A nanobody against an NAD(P)H-binding protein from Rothia

The binder covered a largely hydrophobic face of one helix and an adjacent strand on the target, a Rothia NAD(P)H-binding protein (possibly a single domain of it). All structures and changes in binding were computed, and none was checked by experiment.

Target: MNIVVVGASGYAGRHIVEQAHRRGHRVRAVVRDKARAESAGAWGAPSLTNMVDEWAVGDVTDRSWAAGVCEGADAVISALGVTRQKADPWDIDYRANLNFLESARAHNVTRFCYVNAHTC

Starting nanobody: QVKLQESGGGLVQPGGSLRLSCASSVPISSLLMMGWYRQAPGKQRELVAGIMISGSIGYADSVKGRFTISRDDAKNTVFLQMNSLTTEDTAVYYCNAVRILRGIPTAYWGQGTQVTVSS

Folding the sequences together gives this model.
């Protein structure tokens, strides 16, 4: 499957990318900083080097940029909810998840999982 | 099926305040997102404020500092406190929720409540 992972450079996101990669899925990783994603994460979280098939590097709160991110994907997994930003962290989480729900719907991606939700 | 019921709309003078409520037929702790949208005559529906299951909150730039969204899980209700109202805030306000069930998101909408800011 082609899987979009939002919040891919966070603790949970890095492990999701690793597991999707090991299961033979193609991974589109959504990150703000590719170089940081390709470094080792906190608490033993893996570097994303060699685990990512496509990079979507950008500001997740930018609705126009996010609109195209889910094109050609089969599912979206969002781990945005634990990442802290210098800007309003609450606005980042809500706005970003809404943007990717909209991107998924616009590209006929019917599967969306939020890591911290009991409904995944 | 999630049913959403708005209340608290009405007529208010500029500079005044209103508090909107949205009651949910299901526990709001089970919903990915709840929020408020508004639609003024001749305009597209726009996001006003939202709250995620995680507790994260977002606001439209036009309402930051004036509006506050909050939730009461025990009452299955989300609130929008609207202060320092102007005529530009006149709209029908809609409650919205997104539920993910087996990985599939579905959006639900209330019927709307009218807010009119007029001298």
């Amino acid at each position: 499957m082609n899987i979009v992972v939002v919040g891919a450079s966070g603790y949970a996101g890095r492990h999701i990318v690793e597991q999707a990669h090991r299961r033979g899925h193609r991974v589109r990783a959504v990150v703000r900083d590719k170089a940081r994603a390709e470094s080792a994460g906190a608490w033993g979280a893996p570097s994303l080097t060699n685990m990512v098939d496509e990079w979507a590097v950008g500001d997740v709160t930018d609705r126009s940029w996010a609109a195209g991110v889910c094109e050609g994907a089969d599912a979206v997994i969002s781990a945005l909810g634990v990442t802290r930003q210098k800007a309003d962290p609450w606005d980042i989480d809500y706005r970003a998840n809404l943007n990717f729900l909209e991107s998924a719907r616009a590209h006929n991606v019917t599967r969306f999982c939020y890591v911290n939700a009991h409904t995944c | 099926q999630v049913k959403l019921q708005e209340s608290g709309g009405g007529l208010v003078q500029p500079g005044g305040s209103l508090r909107l409520s949205c009651a949910s037929s299901v526990p709001i702790s089970s919903l990915l997102m709840m929020g408020w949208y508004r639609q003024a005559p001749g305009k597209q529906r726009e996001l006003v404020a939202g709250i995620m299951i995680s507790g994260s909150i977002g606001y439209a730039d036009s309402v930051k500092g004036r509006f506050t969204i909050s939730r009461d899980d025990a009452k299955n209700t989300v609130f929008l406190q609207m202060n320092s109202l102007t005529t530009e805030d006149t709209a029908v306000y809609y409650c919205n929720a997104v539920r993910i069930l087996r990985g599939i998101p579905t959006a639900y909408w209330g019927q709307g409540t009218q807010v009119t800011v007029s001298s």

The target's helix presented Tyr94, Asn97, Leu98 and Leu101, bordered by Asp93 and Arg95, and the strand presented Phe112 and Tyr114. Numbering is sequential along each chain and follows no antibody scheme. Mutated residues are always the binder's.

(1) The first mutant had arginine in place of Gly50 and threonine in place of Ser54. These CDR2 residues had grazed target Tyr94 and Tyr114, respectively. The mutant was predicted to bind far less avidly than the starting design. No reliable pose emerged, possibly because arginine could not fit beside Tyr94.

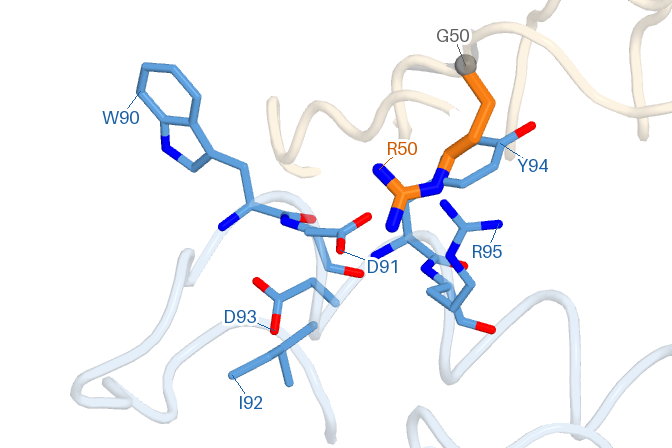
Arginine in place of Gly50 near target Trp90 to Arg95, with the old residue gray, the new one orange and the target blue. Each close-up shows one of several predicted models, with close polar atoms joined by dashes; a bond that most other predictions lack is treated as absent in the text.

(2) Leucine in place of Gly50 was paired with lysine in place of Tyr59, a CDR2 residue whose backbone had hydrogen-bonded to target Arg95. The pair left the modeled hold much looser than the starting design's. The binder could not be placed with confidence; crowding at Tyr94 or repulsion from Arg95 may have contributed.

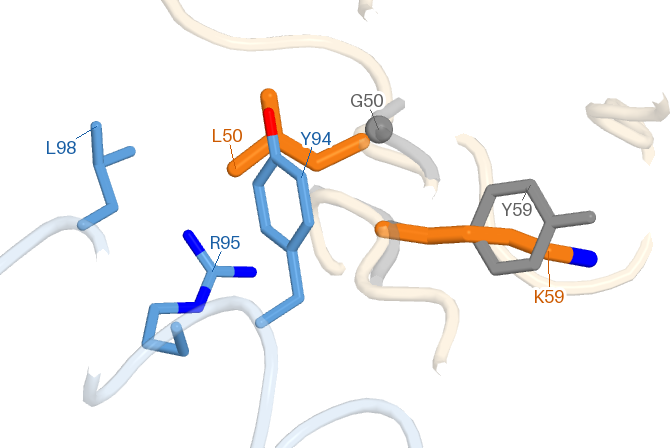
Lysine in place of Tyr59 and leucine in place of Gly50, with target Tyr94, Arg95 and Leu98.

(3) Lysine was put in place of Arg99, a CDR3 residue without lasting target contact. When this was modeled, the complex was greatly destabilized. Its arrangement became uncertain, which the contacts did not explain.

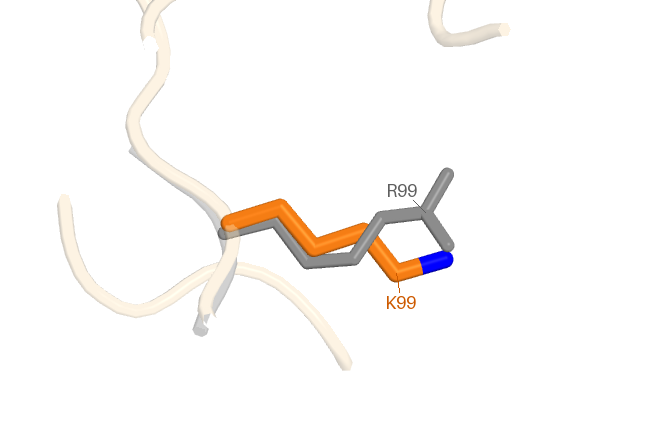
Lysine in place of Arg99, with no target residue near enough to draw.

(4) Alanine in place of Gly50, next to target Tyr94, was tested alone. The predicted complex was far less stable than the starting one and had no well-defined pose. Since one methyl group sufficed, the position probably lacked room for a side chain or needed glycine's backbone freedom.

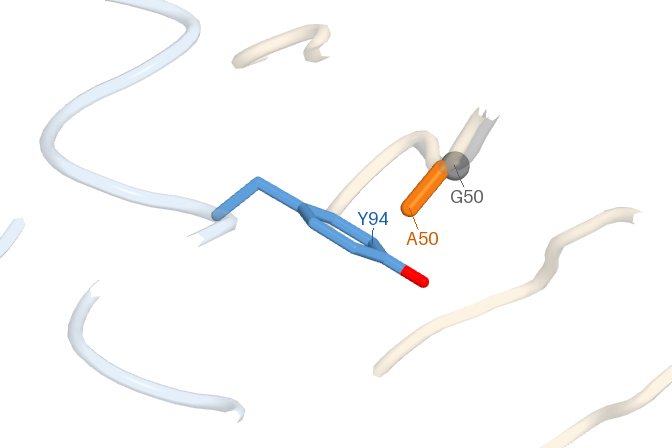
Alanine in place of Gly50, beside target Tyr94.

(5) Phenylalanine was put in place of Leu32, a CDR1 residue that had rested against target Tyr114. The binder was then expected to bind more tightly, and it became the best design so far. The ring reached target Asn97, Leu101 and Phe112 as well as Tyr114, probably filling the space between helix and strand better. Binder Gly103 also gained a backbone hydrogen bond with target Thr119.

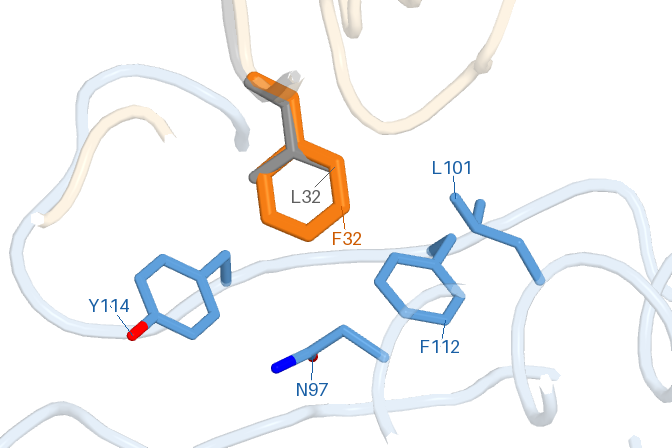
Phenylalanine in place of Leu32, among target Asn97, Leu101, Phe112 and Tyr114.

(6) This mutant combined alanine in place of Gly50, proline in place of Tyr59 and methionine in place of the binder's Leu101 (CDR3). The old residues had, respectively, brushed target Tyr94, hydrogen-bonded to Arg95 and brushed Thr119. The computed verdict was a large loss in affinity against the best design so far. No dependable pose was found, and the earlier result with Ala50 suggested that it alone could account for this.

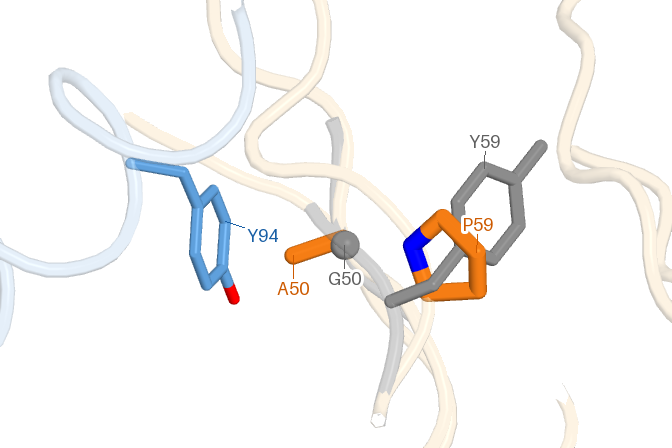
Proline in place of Tyr59 and alanine in place of Gly50, with target Tyr94.

(7) Alanine in place of Gly58 (CDR2) came with isoleucine in place of Val98 (CDR3). The glycine had lightly touched target Asp91 and Tyr94, and the valine target Leu101. The mutant was predicted to bind more avidly than the best design so far, and both mutations were kept. Ala58 now packed against Tyr94 and Ile98 against Leu101, so each added carbon may have closed a small gap. Binder Ser56 gained a hydrogen bond to the Tyr94 backbone and Ile104 a contact with target Thr110, while Ile57 lost its backbone bond with Asp91.

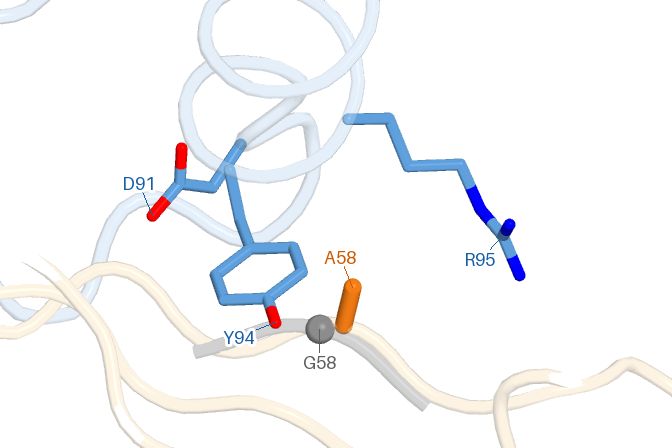
Alanine in place of Gly58, near target Asp91, Tyr94 and Arg95.

(8) Leucine in place of Phe32, which had bridged the target's helix and strand, was joined by arginine in place of Ala58, which had lain against target Tyr94. Together they left the predicted hold much looser, with no settled pose. Leu32 had been compatible with the starting complex, so suspicion fell mainly on the bulky, positive arginine near target Arg95.

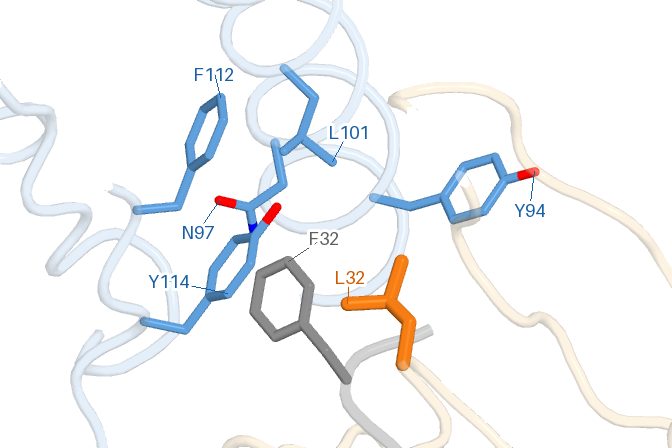
Leucine in place of Phe32, with target Tyr94, Asn97, Leu101, Phe112 and Tyr114.

(9) This mutant had methionine in place of Phe32, phenylalanine in place of Met52 (CDR2) and histidine in place of Gly103 (CDR3). Besides the Phe32 bridge, these positions had supplied packing against target Asp93, Tyr94 and Tyr114 (Met52) and backbone bonds with Phe112 and Thr119 (Gly103). In the model, the complex was strongly destabilized. Its geometry was unresolved, and with three contact points altered, no single cause could be assigned.

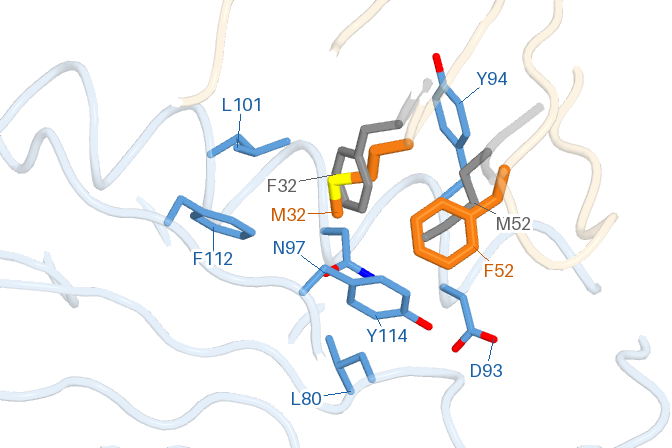
Phenylalanine in place of Met52 and methionine in place of Phe32, with target Asp93, Tyr94, Phe112 and Tyr114.

(10) Proline in place of Phe32 and asparagine in place of Met52 altered two residues that had each touched both the target's helix and its Tyr114. The computed complex was far less stable than that of the best design so far. It lacked a trustworthy pose, plausibly because both replacements offered less hydrophobic surface.

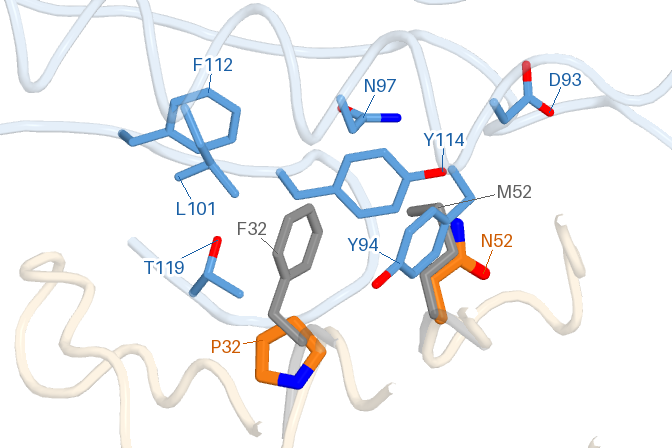
Asparagine in place of Met52 and proline in place of Phe32, with target Tyr94, Asn97, Phe112 and Tyr114.

(11) Aspartate in place of Gly50, beside target Tyr94, came with leucine in place of Ile53, a CDR2 residue that had leaned on target Tyr114. The binder was then expected to bind much more loosely. It found no clear placement, consistent with every other side chain tried at position 50.

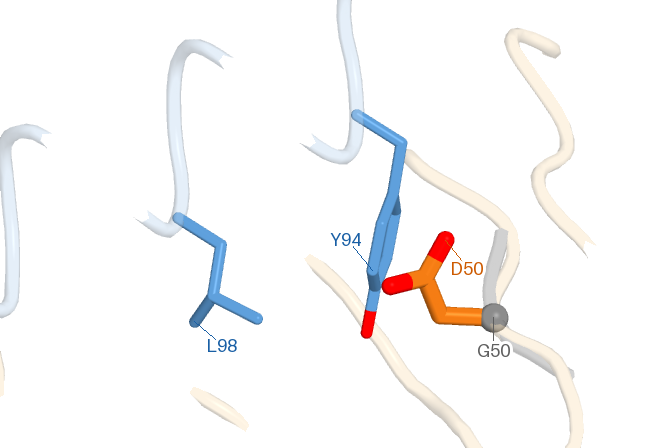
Aspartate in place of Gly50, near target Tyr94 and Leu98.

(12) Asparagine in place of Ile53 and tryptophan in place of Ile98 altered the residues lying against target Tyr114 and Leu101, respectively. The prediction was a large loss in affinity. The binder adopted a different pose, with Trp98 against target Ile16 and Ile77 and Asn53 making no persistent contact. Tryptophan may have been too large for the original site.

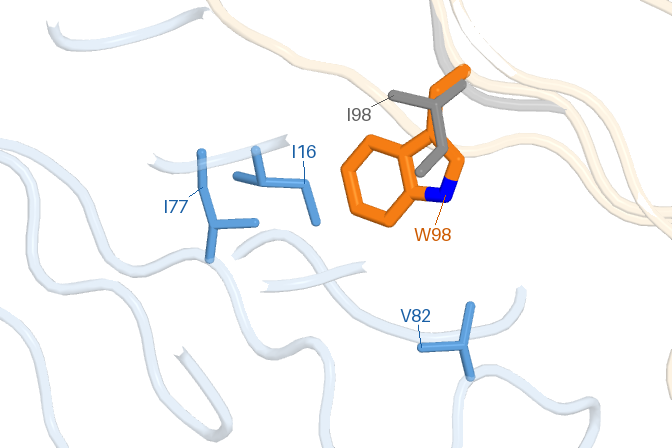
Tryptophan in place of Ile98, with target Ile16, Ile77 and Val82.

(13) Aspartate in place of Ser56 (CDR2) was combined with serine in place of Gly103. Ser56 had hydrogen-bonded to the backbone of target Tyr94, and Gly103 to that of Phe112 and Thr119. The mutant was predicted to bind far less avidly than the best design so far, and its pose was indeterminate. Aspartate cannot donate the hydroxyl's hydrogen bond and may have repelled target Asp93, while serine may have distorted the CDR3 backbone.

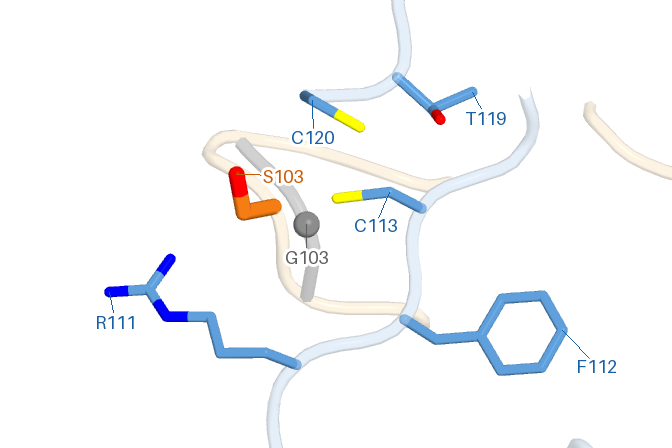
Serine in place of Gly103, near target Arg111, Phe112 and Thr119.

(14) Histidine was put in place of Pro105, a CDR3 residue nestled against target Leu101 and Phe112. This left the modeled hold much looser, without a credible pose. The larger, more polar ring probably suited that hydrophobic patch poorly, and the loop may have needed proline's rigidity.

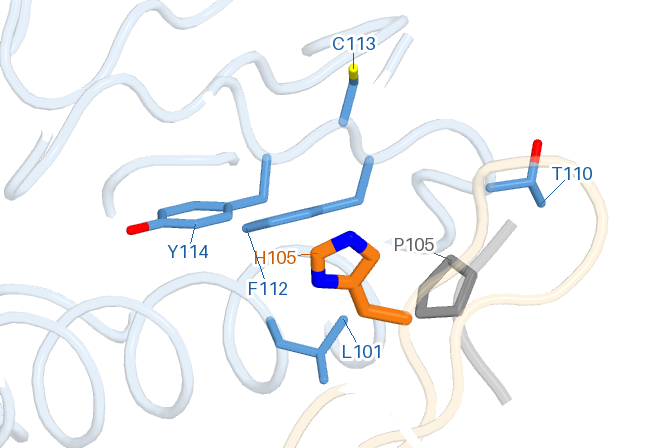
Histidine in place of Pro105, with target Leu101, Thr110, Phe112 and Tyr114.

(15) This mutant had leucine in place of Met33 (CDR1), asparagine in place of Ser54 and glutamate in place of Ala107 (CDR3). Met33 had contacted target Tyr94, Asn97, Leu98 and Leu101, Ser54 had skimmed Tyr114, and Ala107 had made no regular contact. When modeled, the complex was stabilized, and the mutant became the best design so far. Asn54 hydrogen-bonded to target Asp93 and the Gly81 backbone, Glu107 formed a salt bridge with target Arg105, and Leu33 retained only Tyr94 and Leu98. Binder Ser56 and Ala58 added packing against Asp93 and Arg95, respectively, although Ile104 left Thr110 and binder Lys64 approached the like-charged Arg95. The new polar bonds were a plausible source of the gain, but no mutation was tested alone.

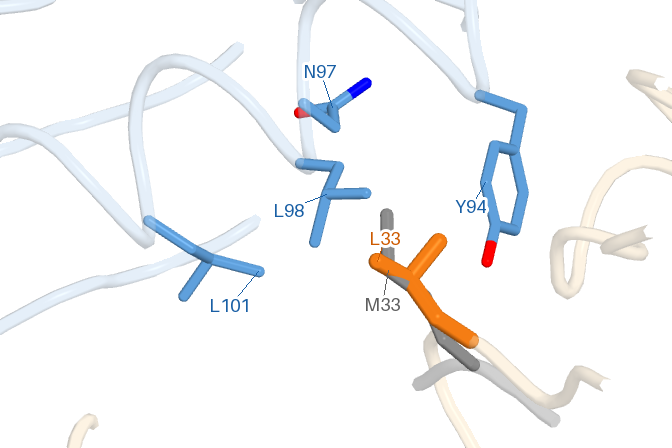
Leucine in place of Met33, with target Tyr94, Asn97, Leu98 and Leu101.

(16) Aspartate in place of Phe32, glycine in place of Leu33 and phenylalanine in place of Tyr59 were introduced together. The old residues had, respectively, bridged helix and strand, covered target Tyr94 and Leu98, and bonded through the backbone to Arg95. The predicted complex was far less stable and could not be reliably posed. Losing both hydrophobic CDR1 side chains and adding a charge there was the likeliest reason.

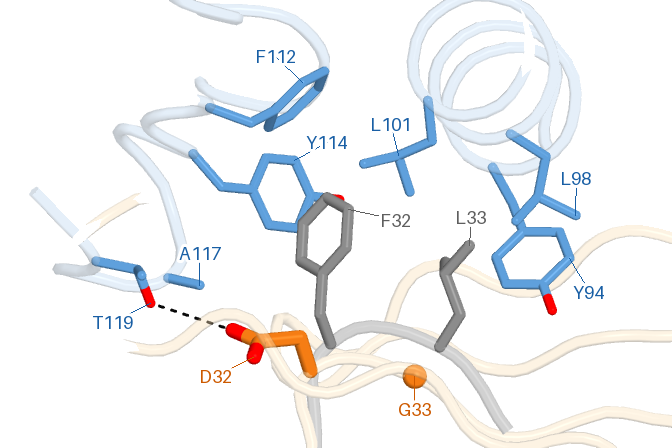
Aspartate in place of Phe32 and glycine in place of Leu33, with target Tyr94, Leu98, Leu101, Phe112 and Tyr114.

The best design overall was mutant 15, which carried Phe32, Leu33, Asn54, Ala58, Ile98 and Glu107. It had a confidently modeled interface and was predicted to bind far better than the starting nanobody.

Final design: QVKLQESGGGLVQPGGSLRLSCASSVPISSLFLMGWYRQAPGKQRELVAGIMINGSIAYADSVKGRFTISRDDAKNTVFLQMNSLTTEDTAVYYCNAIRILRGIPTEYWGQGTQVTVSS

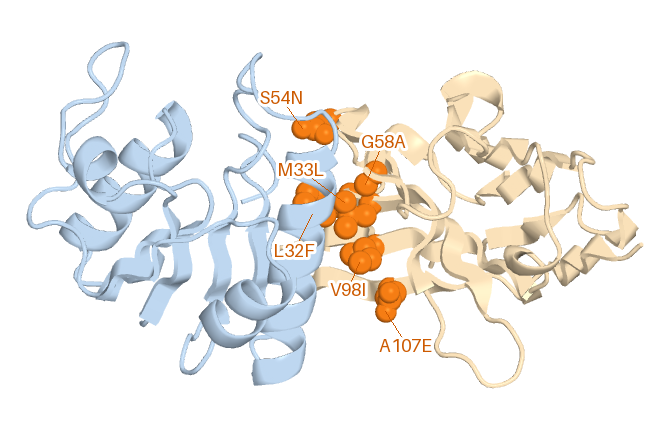
The final complex, with the target pale blue, the binder pale orange and the side chains that differ from the start as orange spheres.

For this target, the predictions favored closely fitted hydrophobic packing edged by polar bonds. An aromatic ring at binder position 32 joined target Asn97 and Leu101 to Phe112 and Tyr114. Binder Leu33, framework Leu47, Met52 and the small Ala58 surrounded target Tyr94, while Ile98, Ile100 and Pro105 covered target Leu101 and Phe112. At the edges, the favored design had hydrogen-bonding side chains at 54 and 56 near target Asp93, an acid at 107 facing Arg105, and backbone bonds from Tyr59 to Arg95 and from Gly103 to Phe112.

The predictions argued against any of the side chains tried at Gly50, lysine at 99 and histidine at 105. Bulky residues at 58 or 98, loss of the ring at 32 and replacement of Gly103 also appeared unfavorable, though these were tested only alongside other mutations.